Editing a nanobody against Flavobacterium SecB

The starting design is a 112-residue nanobody that rests its three CDR loops and part of its framework against the preprotein translocase subunit SecB from Flavobacterium. Every structure and binding effect here comes from computer prediction, not measurement.

Target sequence: MKPIKAQAGVAFKFLNYRISNFSYNESSVKGNNFDIEFEPSGEYNSITGEYTLKLNFRAFNNDPKFEVITVTAFADYIFDQPYKIEELPKHFYLSAIPIFFPYIRAFISTLTLQTNHENGVMLLGLINFTNMADVLKEKTIAK

Starting nanobody: EVQLVESGGGLVQAGGSLRLSCVASGITFSNFLMAWYRQPPGNERDWVATIEFGTKYYADSVKGRFTVSRDNAKNTLYLQMNSLEPEDTATYYCWDFIGGIWGQGTLVTVSS

The predicted pose of the binder on its target:
Amino acid sequence: MKPIKAQAGVAFKFLNYRISNFSYNESSVKGNNFDIEFEPSGEYNSITGEYTLKLNFRAFNNDPKFEVITVTAFADYIFDQPYKIEELPKHFYLSAIPIFFPYIRAFISTLTLQTNHENGVMLLGLINFTNMADVLKEKTIAK
Amino acid sequence: EVQLVESGGGLVQAGGSLRLSCVASGITFSNFLMAWYRQPPGNERDWVATIEFGTKYYADSVKGRFTVSRDNAKNTLYLQMNSLEPEDTATYYCWDFIGGIWGQGTLVTVSS
């Protein structure tokens, strides 16, 4: 069985995003040293061309591990045609997180401005999401 | 609603350069999330380049020769095309990830 080639001309539209769940827990550890983790996944409907990206974000201290912030967010996309899942191109997977992440960054800044007084606003810098494109592709399932 | 108007296409000899423009109008912030596509005569549309909040991605076939950029004050997306080859002959379209619409396109013909 030969592989199906990705469609090079695929176009897609960002529809909206939402945050479905978040938490903030005040840390006893002083300072702005947080580790962050991202966990992306996706669901794609090949009948409608709709793609839902789920992003789990965590910010935490170590020793011991303590989750300061968690966020579960979704972004909805629609493709210009109802492609098969194996036809979704690398340039979609490269773009899917960077397109909506600034909204998550803004949310975290707002949340920590109101809650994280002694440690200050958590300002996420530029993040290179290139390495996450393959992870997102692996974590995309048909629905 | 967003409207996109491409311009700057024309006839150029191989090895030459052109700069394409895409002017966006309407109530939108899509200036940060745009792409260039092209459709060679008689062929399917191809993705060329994407710009997302200053981060730029390119198709392998144009990497190093084409540069995407944006002037936010003018709501204009640019594609600088250098070292043009006959295989770059196509109608070039801009795409807005928020609006999800195509412009009319601008034809680029590269002669050998």

Residues are numbered sequentially along each chain, not by an antibody scheme. The binder's CDR3 lies along a target strand, with Trp95 and Phe97 hydrogen bonding to the backbone of target Phe12 and Phe14. Its CDR1 and CDR2 cover a helical surface around target Leu94, Ser95 and Ile99, while framework Tyr37, Arg45 and Trp47 meet the target loop from Ala8 to Ala11. Each variant edits the incumbent, the best nanobody so far.

What happens with Thr50Val, Glu52Asp and Phe97Ile together? Prediction: binding is greatly reduced. In the incumbent, Glu52 hydrogen bonds to target Ser95, Thr50 grazes that serine, and Phe97 lies against target Phe12 and Ile99. Shorter side chains at 52 and 97 may fall short of these partners, but the variant has no reliable placement to confirm it.

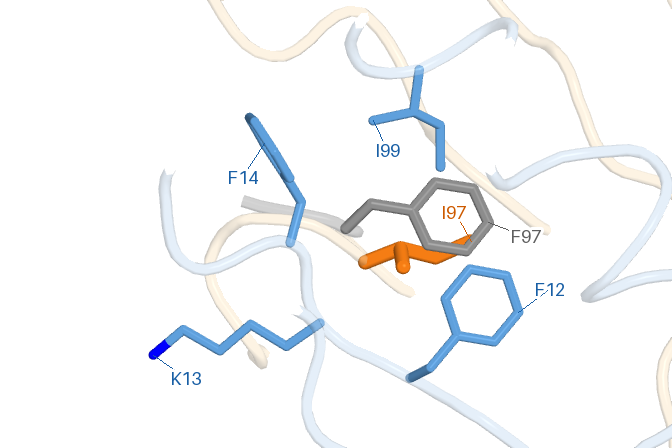
Phe97Ile overlaid on the incumbent's pose, with the old side chain gray, the new one orange, and target Phe12, Lys13, Phe14 and Ile99 blue. Only one of the repeated predictions is pictured each time, with dashes for its possible hydrogen bonds; the text goes by what most predictions agree on, which may be fewer bonds.

How about Leu33Phe, Phe53Pro, Tyr57Trp and Ile98Leu? Prediction: the variant binds far worse. All four original residues make hydrophobic contacts, between them covering target Ile99, Pro102, Leu94 and Phe14. With all four replaced, the model cannot settle on a complex, and no single edit can be blamed.

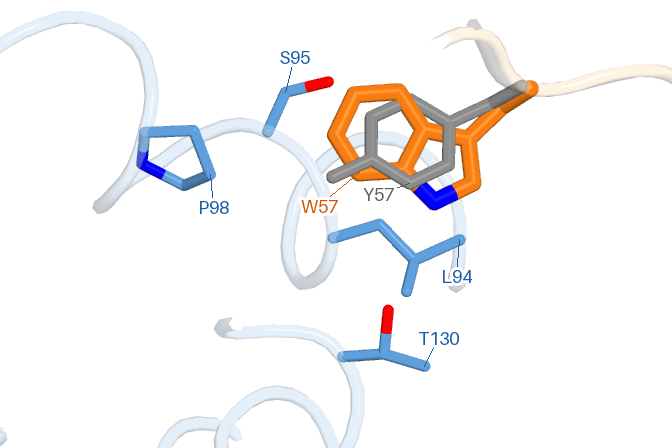
Tyr57Trp overlaid on the incumbent's pose, near target Leu94, Ser95, Pro98 and Thr130.

What does Gly99Ile do alone? Prediction: it is expected to hurt badly. This CDR3 glycine only brushes target Lys13, yet replacing it leaves the docking uncertain. Glycine allows backbone shapes that a branched residue resists, so the loop's conformation may be what suffers.

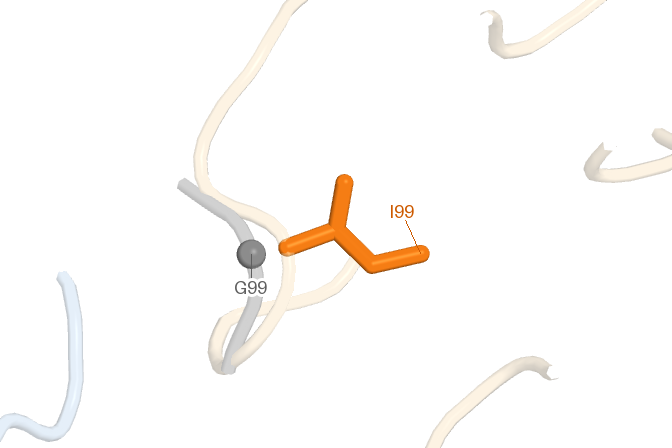
Gly99Ile overlaid on the incumbent's pose, with no target residue close enough to draw.

And Leu33Phe by itself? Prediction: binding is reduced. In CDR1, Leu33 touches target Ile99. The ring keeps that contact and adds target Pro98, but binder Glu52 loses its own packing against Ile99. The extra bulk may come at a neighbour's expense.

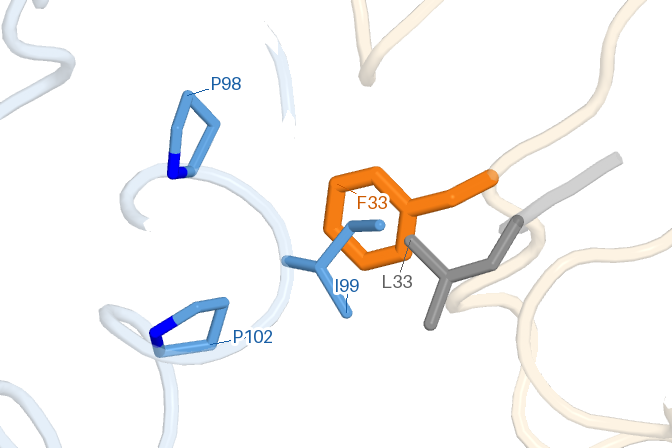
Leu33Phe beside target Pro98, Ile99 and Pro102.

How does Ile98Met fare in CDR3? Prediction: the variant binds worse. The branched isoleucine and the more flexible methionine both lie against target Phe14, so the contacts do not explain the difference.

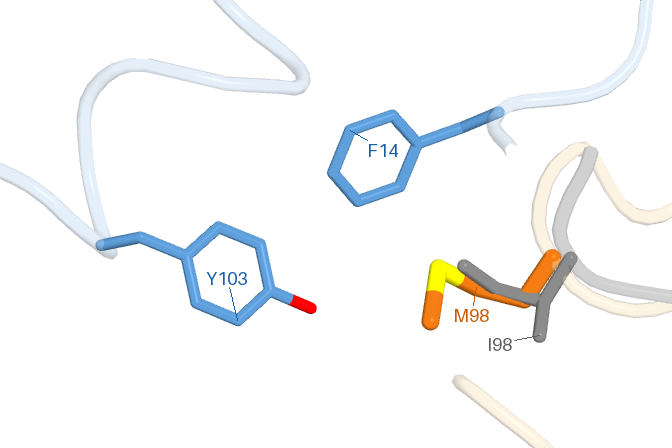
Ile98Met beside target Phe14 and Tyr103.

What comes of Gly100Ala? Prediction: binding drops sharply. Like its CDR3 neighbour, Gly100 hardly meets target Lys13, but one added methyl group leaves no dependable binding mode. This stretch may need glycine's small size or its backbone freedom.

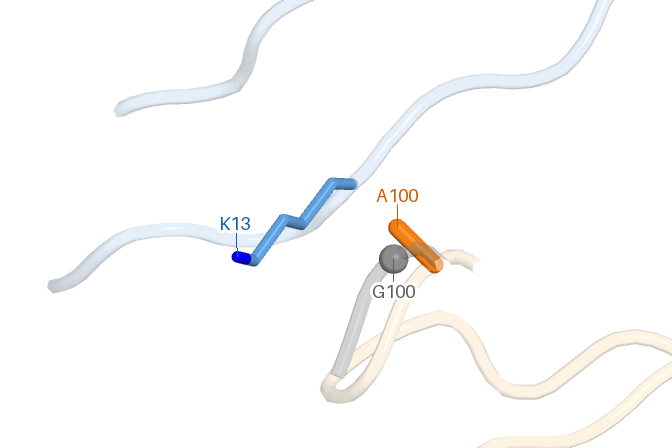
Gly100Ala beside target Lys13.

What about Ile98Phe? Prediction: it is expected to hurt. Isoleucine sits against target Phe14, and although two aromatic rings can pair well, this variant cannot be placed with confidence. The ring may be the wrong shape for the space.

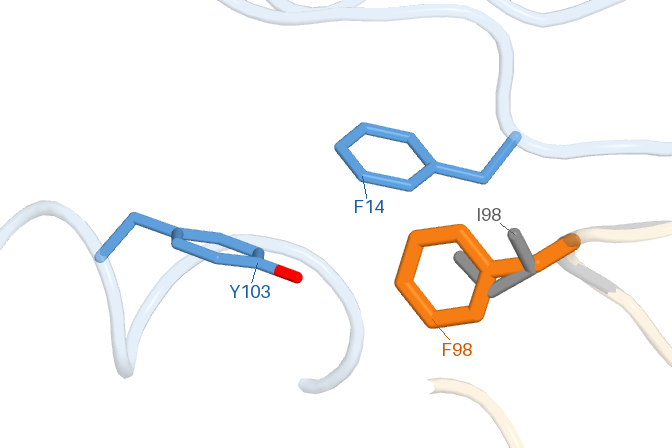
Ile98Phe with target Phe14 and Tyr103.

What do Leu33Phe, Thr50Asn, Glu52Val and Thr55Gln do together? Prediction: binding is greatly improved, and this variant becomes the incumbent. In CDR2, Asn50 takes over from Glu52 in hydrogen bonding to target Ser95. Val52 nestles against target Ser95, Pro98 and Ile99, and Gln55 reaches target Pro98 and Phe129, where threonine had no lasting contact. Phe33 stays on target Ile99, while the framework's contacts shift toward target Ala6 and Gln7.

Removing a charge from a largely hydrophobic patch, while still giving its serine a partner, is a plausible source of the gain. The edits came together, however, and Leu33Phe hurt on its own, so it may simply be a passenger.

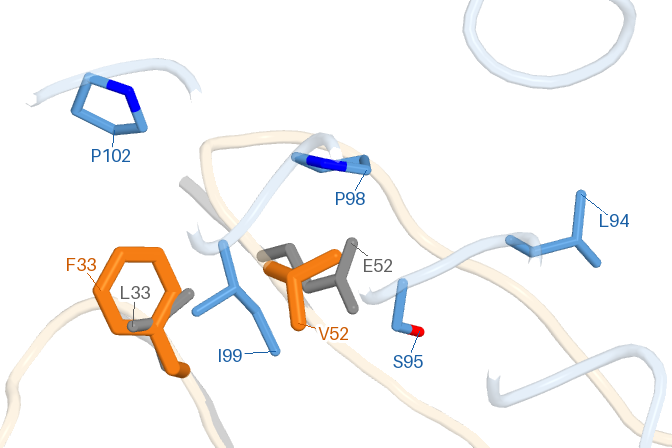
Glu52Val and Leu33Phe with target Leu94, Ser95, Pro98, Ile99 and Pro102.

What follows from Asn50Tyr, Trp95Phe, Phe97Trp and Gly99Asp? Prediction: the variant binds far worse, with no trustworthy docking. The edits remove the amide that bonds to target Ser95 and the indole that bonds to the backbone of target Phe12. They also enlarge the ring facing target Ile99 and replace a sensitive glycine. Any of these could contribute.

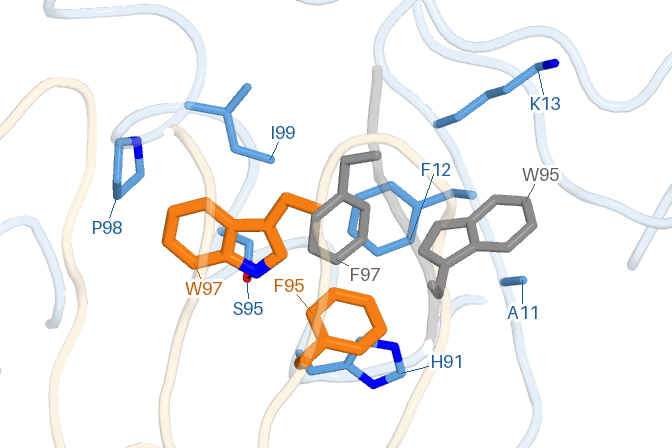
Phe97Trp and Trp95Phe among target residues including Ala11, Phe12, Ser95 and Ile99.

How do Phe33Tyr, Val52Tyr and Ala59Leu compare? Prediction: they are expected to hurt severely. Binder Phe33 and Val52 share target Ile99, while Ala59 skims target Gln7. Two tyrosines might crowd the helical surface, though the new arrangement is too uncertain to tell.

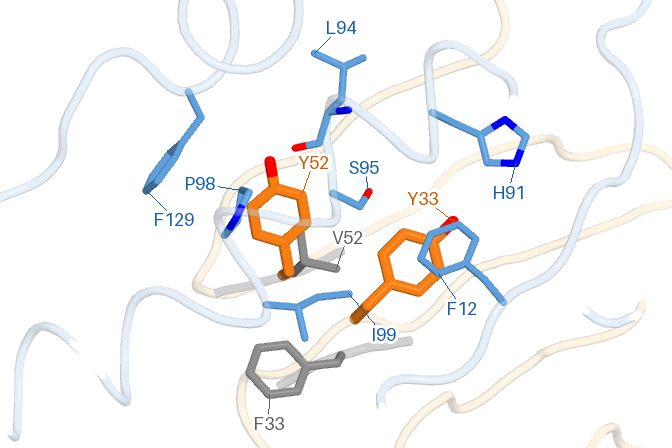
Val52Tyr and Phe33Tyr overlaid on the incumbent's pose, near target residues including Ser95, Pro98 and Ile99.

What about Ala59Tyr, Phe97Tyr and Ile98Glu? Prediction: binding is greatly reduced. Tyr97 keeps the phenylalanine's contacts, Tyr59 finds no stable partner, and Glu98 gives up close packing on target Phe14. The nanobody shifts, losing framework backbone hydrogen bonds to target Gln7 and Gly9. A carboxylate facing a hydrophobic ring is one suspect, and added bulk near the target loop is another.

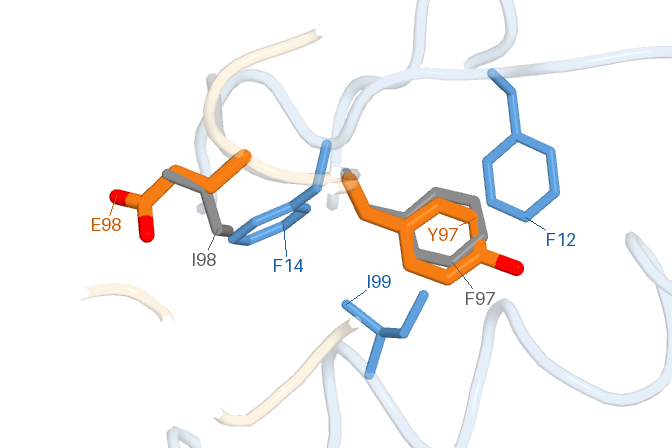
Phe97Tyr and Ile98Glu with target Phe12, Phe14 and Ile99.

What does Phe97Tyr do alone? Prediction: binding is improved, and the edit is carried forward. Tyrosine preserves the packing on target Phe12 and Ile99 and the backbone hydrogen bond with target Phe14. Elsewhere, binder Asn31 gains a hydrogen bond to target Tyr103, Phe53 meets target Arg105 and Gln55 meets target Asn128, while framework contacts with target Ala6 and Gln7 disappear.

The hydroxyl has no evident partner, so it may act by subtly reseating the nanobody. The result also suggests that the previous variant's loss involved its other two edits.

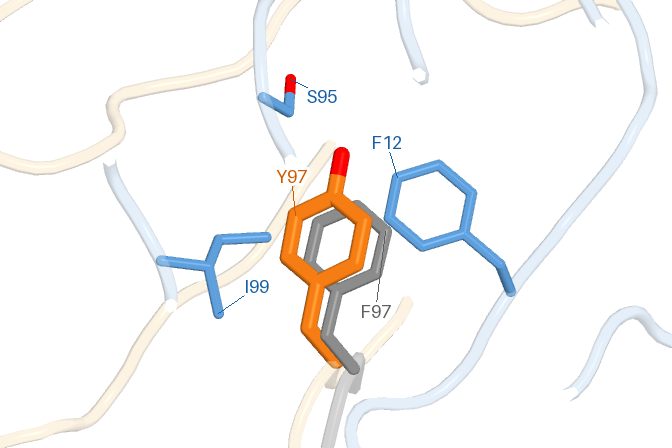
Phe97Tyr beside target Phe12, Ser95 and Ile99.

Where do Phe29Leu, Gly54Ser and Ile98Met lead? Prediction: binding is essentially unchanged, so the incumbent stays. Binder position 29 has no consistent contact either way, Ser54 picks up target Leu126, and Met98 remains on target Phe14. Gln55 gains a hydrogen bond to target Thr130, but packing on target Arg105 and Lys13 is lost. The gains and losses may cancel.

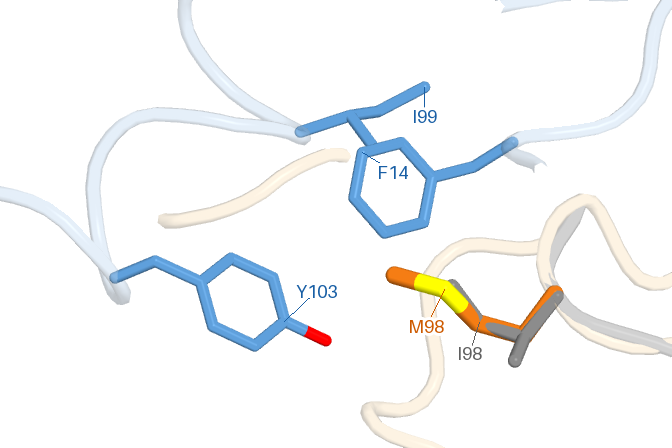
Ile98Met with target Phe14, Ile99 and Tyr103.

What happens with Phe33Val, Phe53Gly and Ile98Met? Prediction: the variant binds better, and all three edits enter the incumbent. Phe53 had covered a broad target patch including Pro98, Phe101, Pro102 and Phe129, whereas glycine only skims target Pro98 and Ile127. Val33 scarcely reaches target Ile99, Met98 stays on target Phe14, and Asn31 loses its hydrogen bond. The contacts do not account for the gain, although removing two bulky rings might relieve strain.

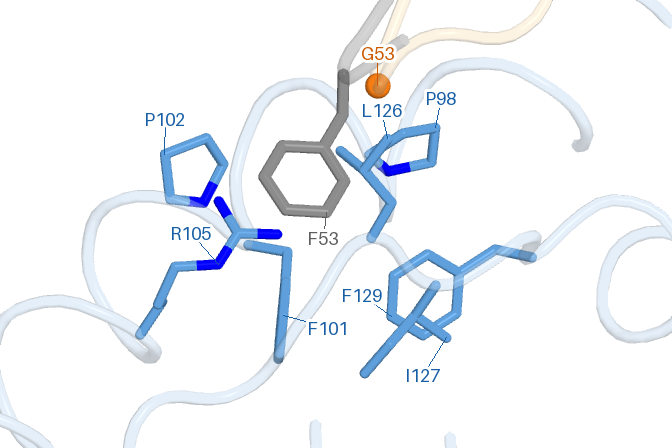
Phe53Gly facing target residues including Pro98, Phe101, Pro102, Arg105 and Phe129.

How do Val52Glu, Gln55Thr, Met98Ile and Gly99Ser fare? Prediction: binding falls steeply, and no convincing complex emerges. Three edits restore starting residues, returning a charge to the position facing target Pro98 and Ile99, shortening the side chain that bonded to target Asn128, and changing the partner of target Phe14. Their effects cannot be separated from the loss of Gly99.

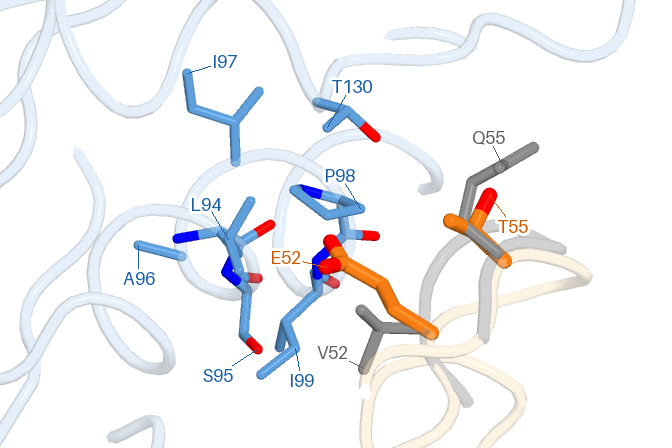
Val52Glu and Gln55Thr overlaid on the incumbent's pose, near target Leu94 through Ile99 and Thr130.

What is the effect of Tyr57Asp? Prediction: it is expected to hurt greatly. This CDR2 tyrosine rests on target Leu94 and Thr130 and hydrogen bonds to the latter. Aspartate keeps only Leu94. Binder Val52 also loses target Ser95, and Gln55 trades target Asn128 for the backbone of Leu94. A short, charged side chain seems unable to span the helix and loop as tyrosine does.

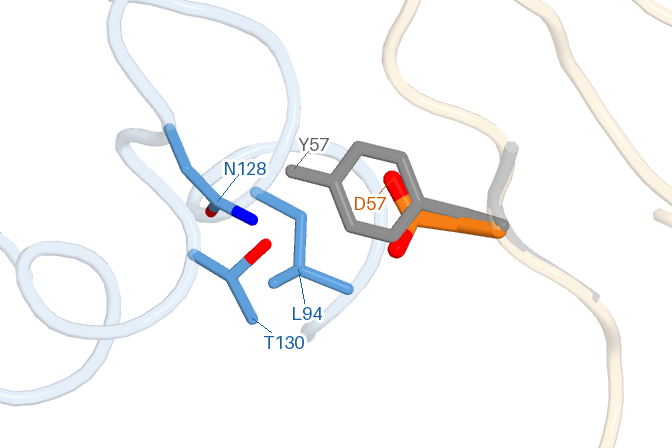
Tyr57Asp beside target Leu94, Asn128 and Thr130.

What about Asn50Lys, Gly53Ala and Gly99Thr? Prediction: the variant binds far worse, and its placement is unresolved. A long, charged lysine may be a poor substitute for the asparagine bonding to target Ser95, but two glycines with only glancing contacts are also replaced, so the cause stays open.

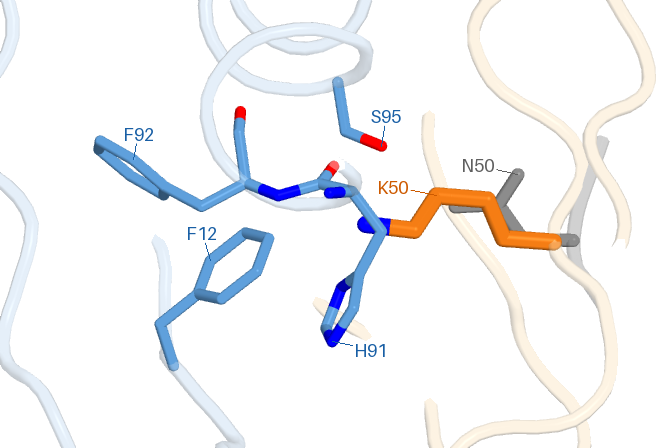
Asn50Lys overlaid on the incumbent's pose, near target Phe12, His91, Phe92 and Ser95.

What do Asn50Ser, Gly53Gln, Tyr57Leu and Gly99Ser bring? Prediction: binding is greatly reduced. Ser50 loses the hydrogen bond to target Ser95, Leu57 keeps target Leu94 but loses Thr130, and Gln55 moves from target Asn128 to Thr130. Gln53 now touches target Pro102, Val33 closes on target Ile99, and Ser99 makes a backbone hydrogen bond to target Lys13, but these additions apparently do not compensate.

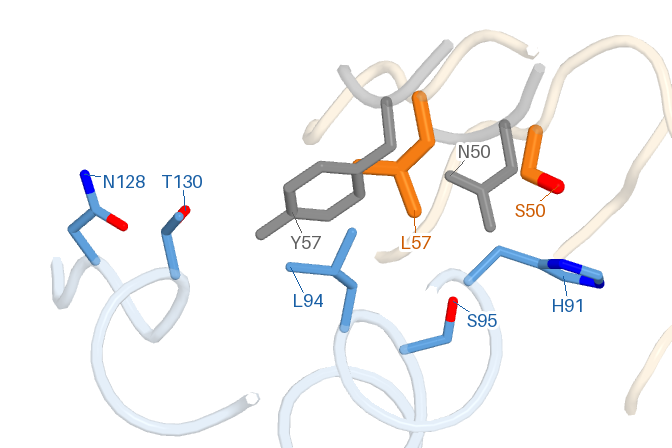
Tyr57Leu and Asn50Ser with target His91, Leu94, Ser95, Asn128 and Thr130.

The best design overall differs from the start by Leu33Val, Thr50Asn, Glu52Val, Phe53Gly, Thr55Gln, Phe97Tyr and Ile98Met. It is predicted to bind far better than the starting nanobody, with a confidently modelled interface.

Final nanobody: EVQLVESGGGLVQAGGSLRLSCVASGITFSNFVMAWYRQPPGNERDWVANIVGGQKYYADSVKGRFTVSRDNAKNTLYLQMNSLEPEDTATYYCWDYMGGIWGQGTLVTVSS

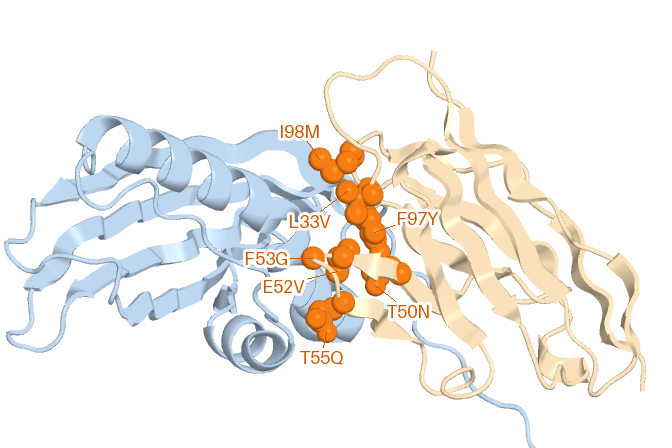
The whole final complex, with the target pale blue, the binder pale orange and side chains that differ from the start as orange spheres.

Along this target's strand and adjoining loop, the predictions favor aromatic residues that combine packing with hydrogen bonds to the target backbone: binder Tyr37 at target Val10, Trp95 at Phe12, and Tyr97 at Phe14. Framework Trp47 and Trp102 add packing on target His91 and Ala11. Binder position 98 appears to suit a nonaromatic hydrophobic side chain against target Phe14, though methionine hurt alone and was kept only alongside other edits.

On the helical surface, they favor a compact hydrophobic residue at binder position 52, with Asn50 supplying the hydrogen bond to target Ser95. Gln55 reaches target Asn128, and Tyr57 bridges target Leu94 and Thr130. Of these four, only Tyr57 is supported by a single edit.

The predictions argue against extra bulk at binder position 33, and positions 33 and 53 do better when trimmed together. They also discourage charge at 50, 52, 57 and 98, mostly on evidence from combined edits. Binder Gly99 and Gly100 are best left alone: they make little contact, yet every variant replacing either is predicted to bind far worse.